# Designing a minibinder against TabA

The target is the toxin-antitoxin biofilm protein TabA from Botrimarina.

Target sequence: MILTTLDDLARYACLGPNFAKAIEWARGADWAALTPGKHPIDGERLFLICETMTPRPLGPETVWEAHDRYADIQCLLEGAERMGWTPRTDDLPVRTPYDAATDKVFYDPEKIRGEWFDFRPGQVMFFFPEDAHAPCVAPESPAPVKRAVFKVRLD

Starting binder sequence: QTAEEVVAAYERAQRLMFDDPDATADELVDAALEFRRLHRGLNPPPPEGMTAEELLKEFKEAFGSAWEQAPFPEELDRFLLEALRRRQ

Predicted starting complex, target first:
Amino acid sequence: MILTTLDDLARYACLGPNFAKAIEWARGADWAALTPGKHPIDGERLFLICETMTPRPLGPETVWEAHDRYADIQCLLEGAERMGWTPRTDDLPVRTPYDAATDKVFYDPEKIRGEWFDFRPGQVMFFFPEDAHAPCVAPESPAPVKRAVFKVRLD
Amino acid sequence: QTAEEVVAAYERAQRLMFDDPDATADELVDAALEFRRLHRGLNPPPPEGMTAEELLKEFKEAFGSAWEQAPFPEELDRFLLEALRRRQ
Repeated sequence: MILTTLDDLARYACLGPNFAKAIEWARGADWAALTPGKHPIDGERLFLICETMTPRPLGPETVWEAHDRYADIQCLLEGAERMGWTPRTDDLPVRTPYDAATDKVFYDPEKIRGEWFDFRPGQVMFFFPEDAHAPCVAPESPAPVKRAVFKVRLD
Repeated sequence: QTAEEVVAAYERAQRLMFDDPDATADELVDAALEFRRLHRGLNPPPPEGMTAEELLKEFKEAFGSAWEQAPFPEELDRFLLEALRRRQ
């Protein structure tokens, strides 16, 4: 897992060609003009999901997930959220088995403690297959967020 | 289409899907398809001949975290999939 900022993304272009493309796209982006939905950048190799929504408080509906084929570059653009993280190990309690069609596995949120971060506008988190994460959890005072997630196919 | 129209359609679809217990499956599909129509007006042309399953996957990607945090996400999946299949 990497925690960084939009301004510091260039340091991570060396992770691979699809990461370099994501970071170049981010450098030129007009974030205020970005609309919700899926934005292809390079077919299935690289795309962006923009969401505007109000996160739910930590609870039984909290989603813990991981991916096998894509890395996430999660950018918070507006609002505030809390982000959960834990190393992905064989001991994590699977709730929904990995599905190759969605590239997602889901874990039982009641059985994960995790590390929790206050995610602020301009911050960026990278999640790799070794990272389980609980995105988009409300802070003490829930409010709308605008978030962008690059889906970066691992070579 | 304008970016404002896309945002309004997205927000309407979210309210119907996640905040309105009385919304019918047809209302949800109509709102999601209207969002999709406006969004594609701002983006490259979609693939032709999408199945109901491919459309549902596209909606789940576009509405992302809110869908996954829904109280009964598998029920929402089936609810929308049935309505999408009736239109094909």

All structures and binding effects described here are computed predictions, not measurements.

## Contacts around target Glu51 and Pro36

The first mutant puts proline in place of the binder's Ala3, which grazes target Thr35, and threonine in place of Ser65, which hydrogen-bonds to target Glu51 and Arg147 and rests against Cys136. It ranks worse, so the starting design remains the reference. Thr65 keeps its hold on target Glu51 and reaches Met53, but loses Arg147. Its extra methyl group may fit awkwardly, although the proline could also contribute.

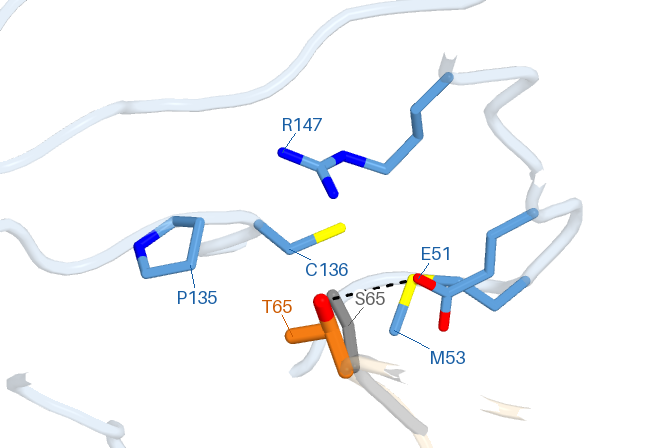
Threonine in place of binder Ser65 near target Glu51, Met53, Cys136 and Arg147, with the old side chain gray, the new one orange and target residues blue. Throughout, dashed lines are the polar contacts of just the one model drawn; the text follows the consensus of the predictions, so the two can differ.

Proline in place of Ala3 is next paired with phenylalanine in place of binder His39, which hydrogen-bonds to the backbone of target Pro36 and Lys38. This mutant is a better predicted binder and becomes the reference. Phe39 lies along target Pro36, Gly37, Lys38 and His39, while binder Asn43 now bonds to target Thr35. Pro3 still only grazes the surface, so broad nonpolar contact by the ring is the likelier explanation.

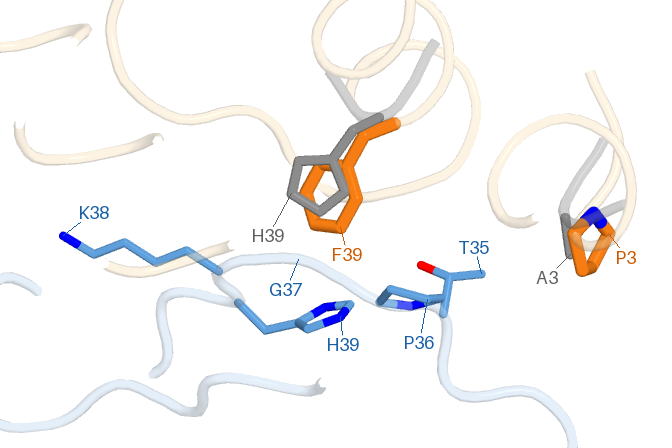
Phenylalanine in place of binder His39 and proline in place of Ala3, beside target Thr35 through His39.

## The rim and the first helix

Threonine in place of Lys57 and arginine in place of Glu58 alter third-helix residues that just brush target Ala101 and Lys38, respectively. The mutant ranks far worse and is dropped. No reliable binding arrangement emerges. Positive charge near target Lys38 may be unfavorable, but such faint original contacts explain little.

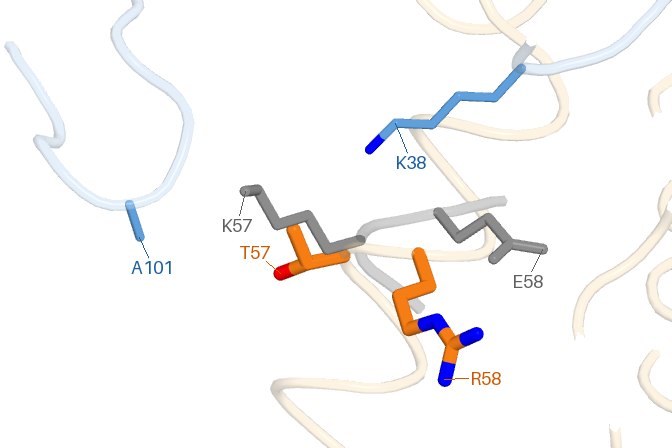
Threonine in place of binder Lys57 and arginine in place of Glu58, overlaid on the reference pose near target Lys38 and Ala101.

In the first helix, glutamate goes in place of Pro3, near target Thr35, and phenylalanine in place of Tyr10, which leans on target Pro36 and Thr52. The modelled interaction gets much weaker, and the reference stands. Phe10 keeps both partners and Glu3 touches target Ala33 and Thr35, but binder Asn43 loses its hydrogen bond. Either the added charge or the missing hydroxyl may shift the binder.

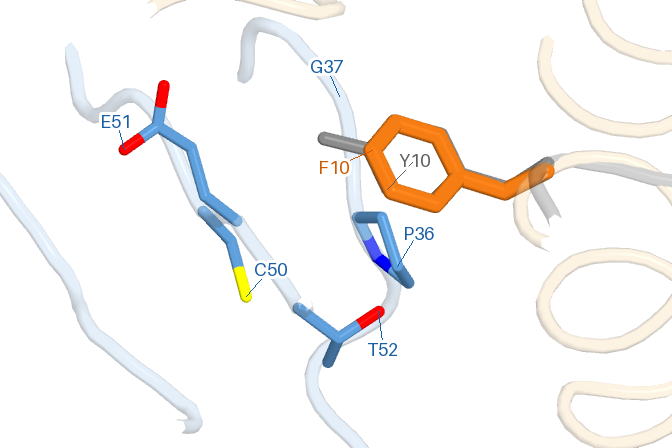
Phenylalanine in place of binder Tyr10, with target Pro36, Glu51 and Thr52.

## The Arg56 loop and the Thr35–His39 segment

The next mutant has lysine in place of Met17, which makes no lasting target contact, and tyrosine in place of Gln69, which lies against target Arg56 and bonds to the backbone of Cys136. It is far inferior by the score and is discarded. Its placement on the target is uncertain. The bulky ring may not fit, or the lysine may disturb the binder's own packing.

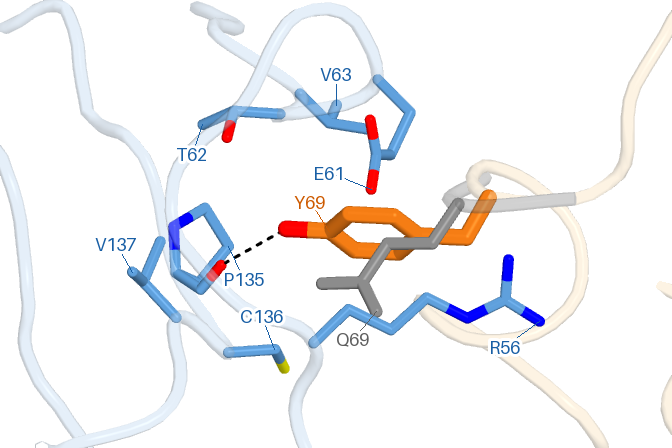
Tyrosine in place of binder Gln69, among target Arg56, Val63, Pro135 and Cys136.

Methionine in place of Phe39 and leucine in place of Asn43 change the ring covering target Pro36 through His39 and the amide bonded to target Thr35. The pair is expected to hurt greatly and is not kept. No dependable complex is predicted, plausibly because methionine lacks a flat, rigid face and leucine's side chain cannot hydrogen-bond.

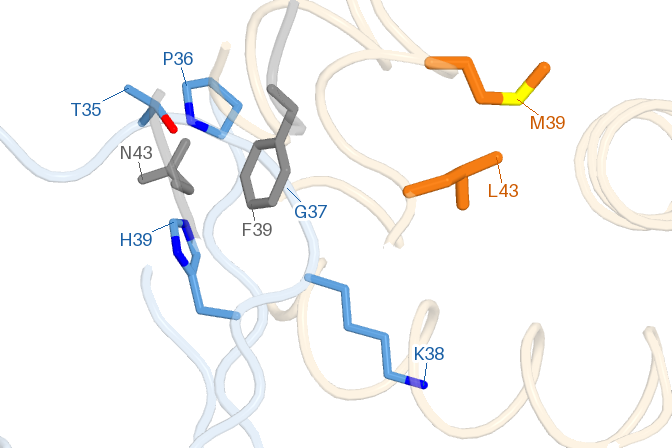
Methionine in place of binder Phe39 and leucine in place of Asn43, overlaid on the reference pose beside target Thr35 through His39.

## Along the third helix

Aspartate in place of Pro3, near target Thr35, accompanies tyrosine in place of binder Glu61, which touches target Phe47 and forms a salt bridge with Lys38. This mutant ranks far worse, leaving the reference unchanged. Tyr61 extends to target Ile49 but cannot supply the charge pair, and the bond from binder Asn43 to target Thr35 disappears. The lost salt bridge is a plausible cause, though Asp3 may share the blame.

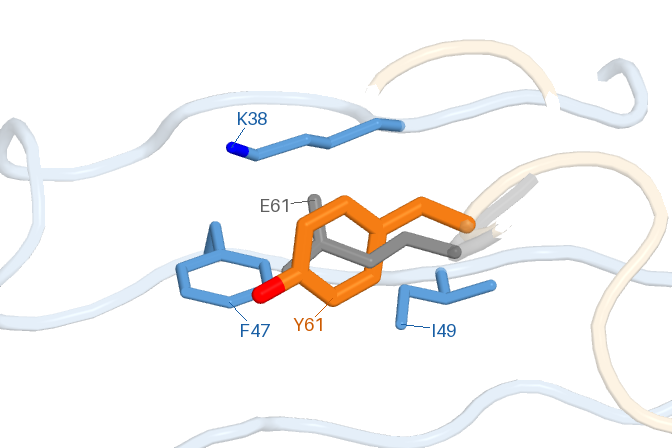
Tyrosine in place of binder Glu61, with target Lys38, Phe47 and Ile49.

Another mutant carries arginine in place of Lys60, which skims target Thr102, and leucine in place of Gln69, the partner of target Arg56 and Cys136. It is a poorer predicted binder and is set aside. Arg60 remains peripheral, while Leu69 trades the old contacts for target Val63. Leucine may be too nonpolar for this site, but the contacts do not settle the cause.

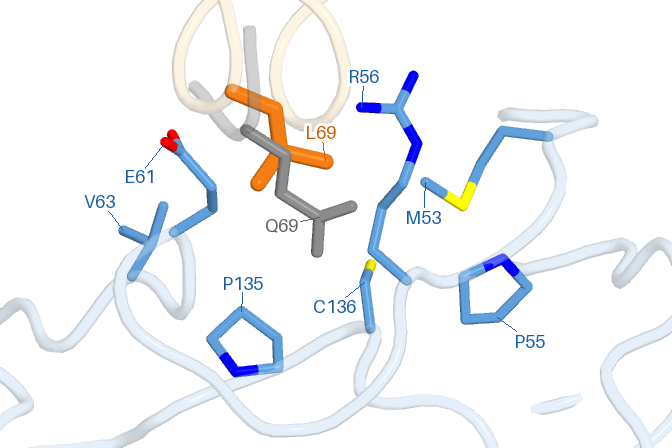
Leucine in place of binder Gln69, near target Arg56, Val63 and Cys136.

## Around target Lys38

Arginine in place of Phe39 and glycine in place of binder Glu61 change both the ring lying against target Lys38 and the acid paired with it. The modelled interaction becomes much weaker, so neither is adopted. The binder has no convincing placement. Adding positive charge near the lysine while removing its partner probably costs attraction, and glycine can also loosen a helix.

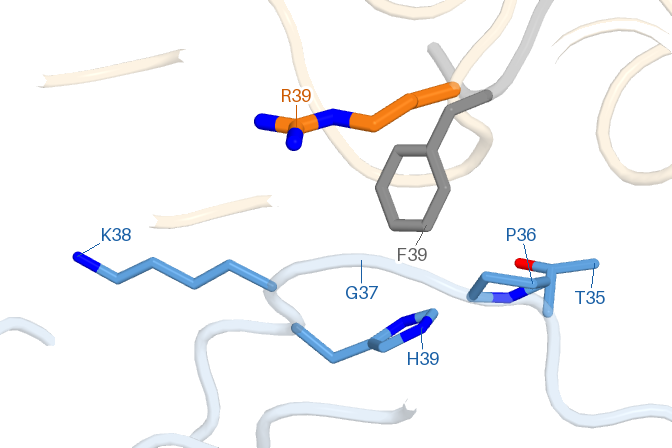
Arginine in place of binder Phe39, beside target Pro36, Gly37, Lys38 and His39.

Isoleucine in place of Val6 and glutamine in place of Asn43 enlarge residues that meet target Thr35, by packing and hydrogen bonding respectively. The mutant is inferior by the score, and the reference holds. Ile6 keeps its contact, but Gln43 moves to target Pro40 and gives up the bond, while binder Val7 leaves target Pro36. The larger side chains may push this edge out of register.

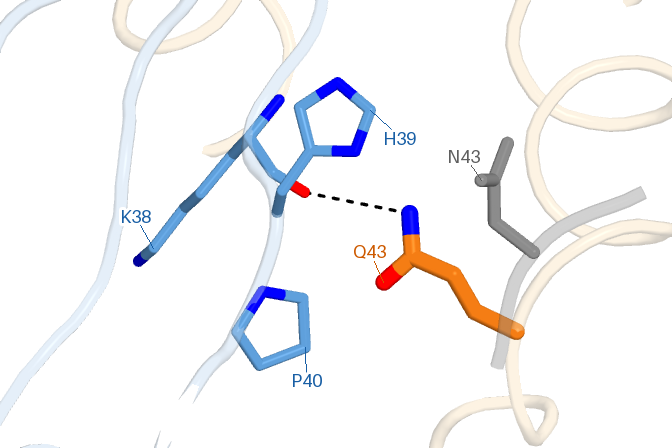
Glutamine in place of binder Asn43 near target Lys38, His39 and Pro40, with the old binder overlaid on the new pose.

## Near target Lys104 and Glu51

Serine goes in place of Asp19, which brushes target Arg56, and isoleucine in place of Glu68, which touches target Val63 and Phe106 and pairs with Lys104 despite nearby Glu65. The mutant ranks far worse and is rejected. No trustworthy arrangement is found. Both mutations remove an acid near a positive target residue, and the lost salt bridge seems the likelier cost.

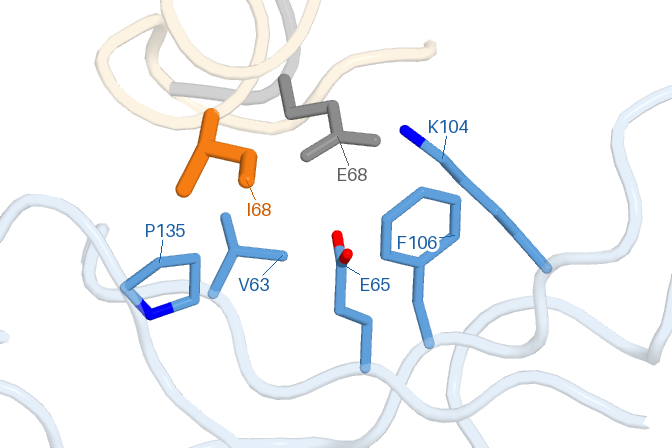
Isoleucine in place of binder Glu68, among target Val63, Glu65, Lys104 and Phe106.

Leucine in place of Glu58 and lysine in place of Phe63 alter residues that only skirt target Lys38 and Glu51, respectively. The result is a much poorer predicted binder, so the reference stays. Its position on the target is unresolved, and the original contacts offer little explanation. Phe63 may support the binder's core, where a charge would be costly.

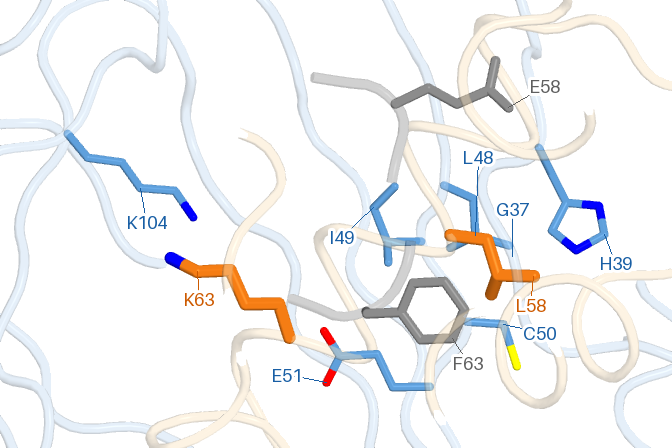
Lysine in place of binder Phe63 and leucine in place of Glu58, overlaid on the reference pose near target Gly37, Ile49 and Glu51.

## The Pro36 and Phe106 patches

Threonine in place of Val7 changes a residue resting on target Pro36, while aspartate in place of Ala70 changes a loop residue without a stable target contact. This mutant is superior by the score and becomes the reference. Thr7 retains the contact, binder Glu11 gains a hydrogen bond to target Thr52, and binder Pro3 and Tyr10 reach target Ala33 and Glu51, respectively. Asp70 finds no steady partner. The first helix may sit more snugly, though neither mutation can be credited alone.

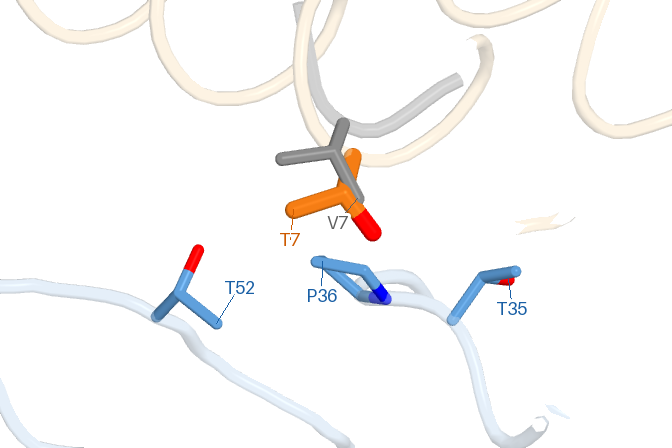
Threonine in place of binder Val7, with target Thr35, Pro36 and Thr52.

Glycine in place of Pro44, a loop residue with no consistent target contact, comes with aspartate in place of Glu68, which meets target Lys104 and Phe106. The modelled interaction gets stronger, and both mutations enter the reference. Asp68 preserves the salt bridge and touches target Val63 and Phe106. Binder Gln69 moves from target Arg56 to Val63. The shorter acid may fit better, or glycine may relax the loop.

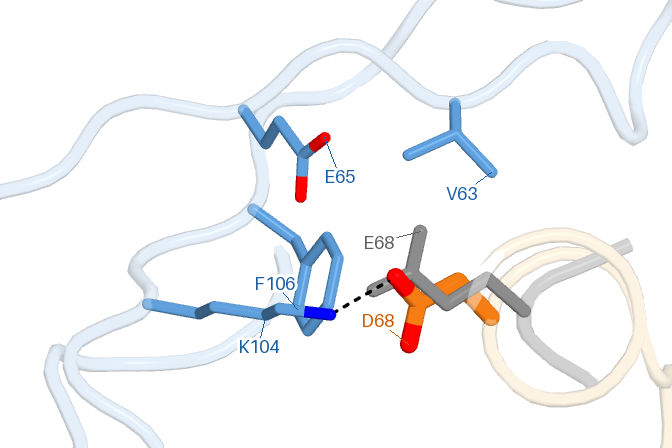
Aspartate in place of binder Glu68, among target Val63, Glu65, Lys104 and Phe106.

Serine in place of Thr7 and tyrosine in place of Phe39 alter residues that both lie against target Pro36. The mutant ranks worse and is not carried forward. Ser7 scarcely reaches the proline. Tyr39 bonds to the backbone of target Lys38 and still touches His39, but leaves Pro36 and Gly37, and binder Glu11 loses target Thr52. New hydrogen bonds apparently fail to repay the lost packing.

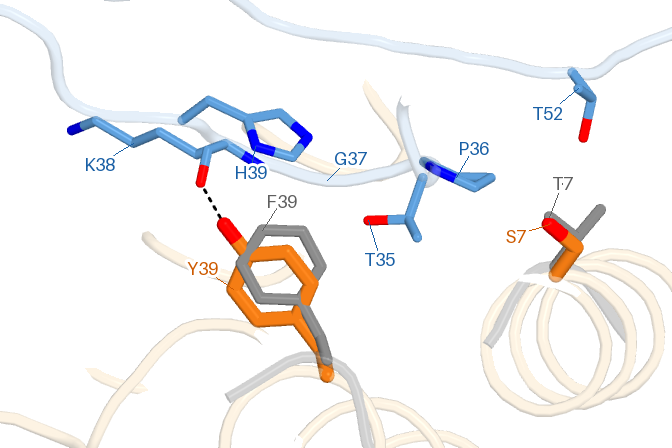
Tyrosine in place of binder Phe39 and serine in place of Thr7, near target Pro36, Lys38, His39 and Thr52.

## The resulting interface

The best design carries Pro3, Thr7, Phe39, Gly44, Asp68 and Asp70. It ranks far better than the start, and its interface is predicted with confidence.

Final binder sequence: QTPEEVTAAYERAQRLMFDDPDATADELVDAALEFRRLFRGLNGPPPEGMTAEELLKEFKEAFGSAWDQDPFPEELDRFLLEALRRRQ

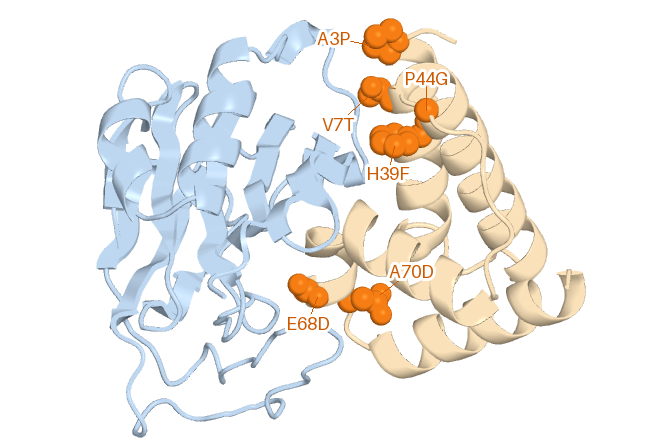
The final complex, with the target pale blue, the binder pale orange and side chains that differ from the start as orange spheres.

Because mutations came in pairs, preferences at single positions remain inferences. The predictions favor covering target Pro36 with binder Thr7, Tyr10, Phe35 and Phe39, with a nonpolar aromatic ring at 39 extending along the neighboring residues. Compact Val6 and Asn43 suit target Thr35. Polar Glu11 and Gln14 bond to target Thr52, while Gly64 and Ser65 bond to target Glu51. Acids at binder positions 61 and 68 pair with target Lys38 and Lys104, and glutamine is retained at 69, beside target Val63.

The predictions argue against removing those acids, adding positive charge near target Lys38, placing an acid at binder position 3, enlarging the residues facing target Thr35, or trading the packing on target Pro36 for hydrogen bonds.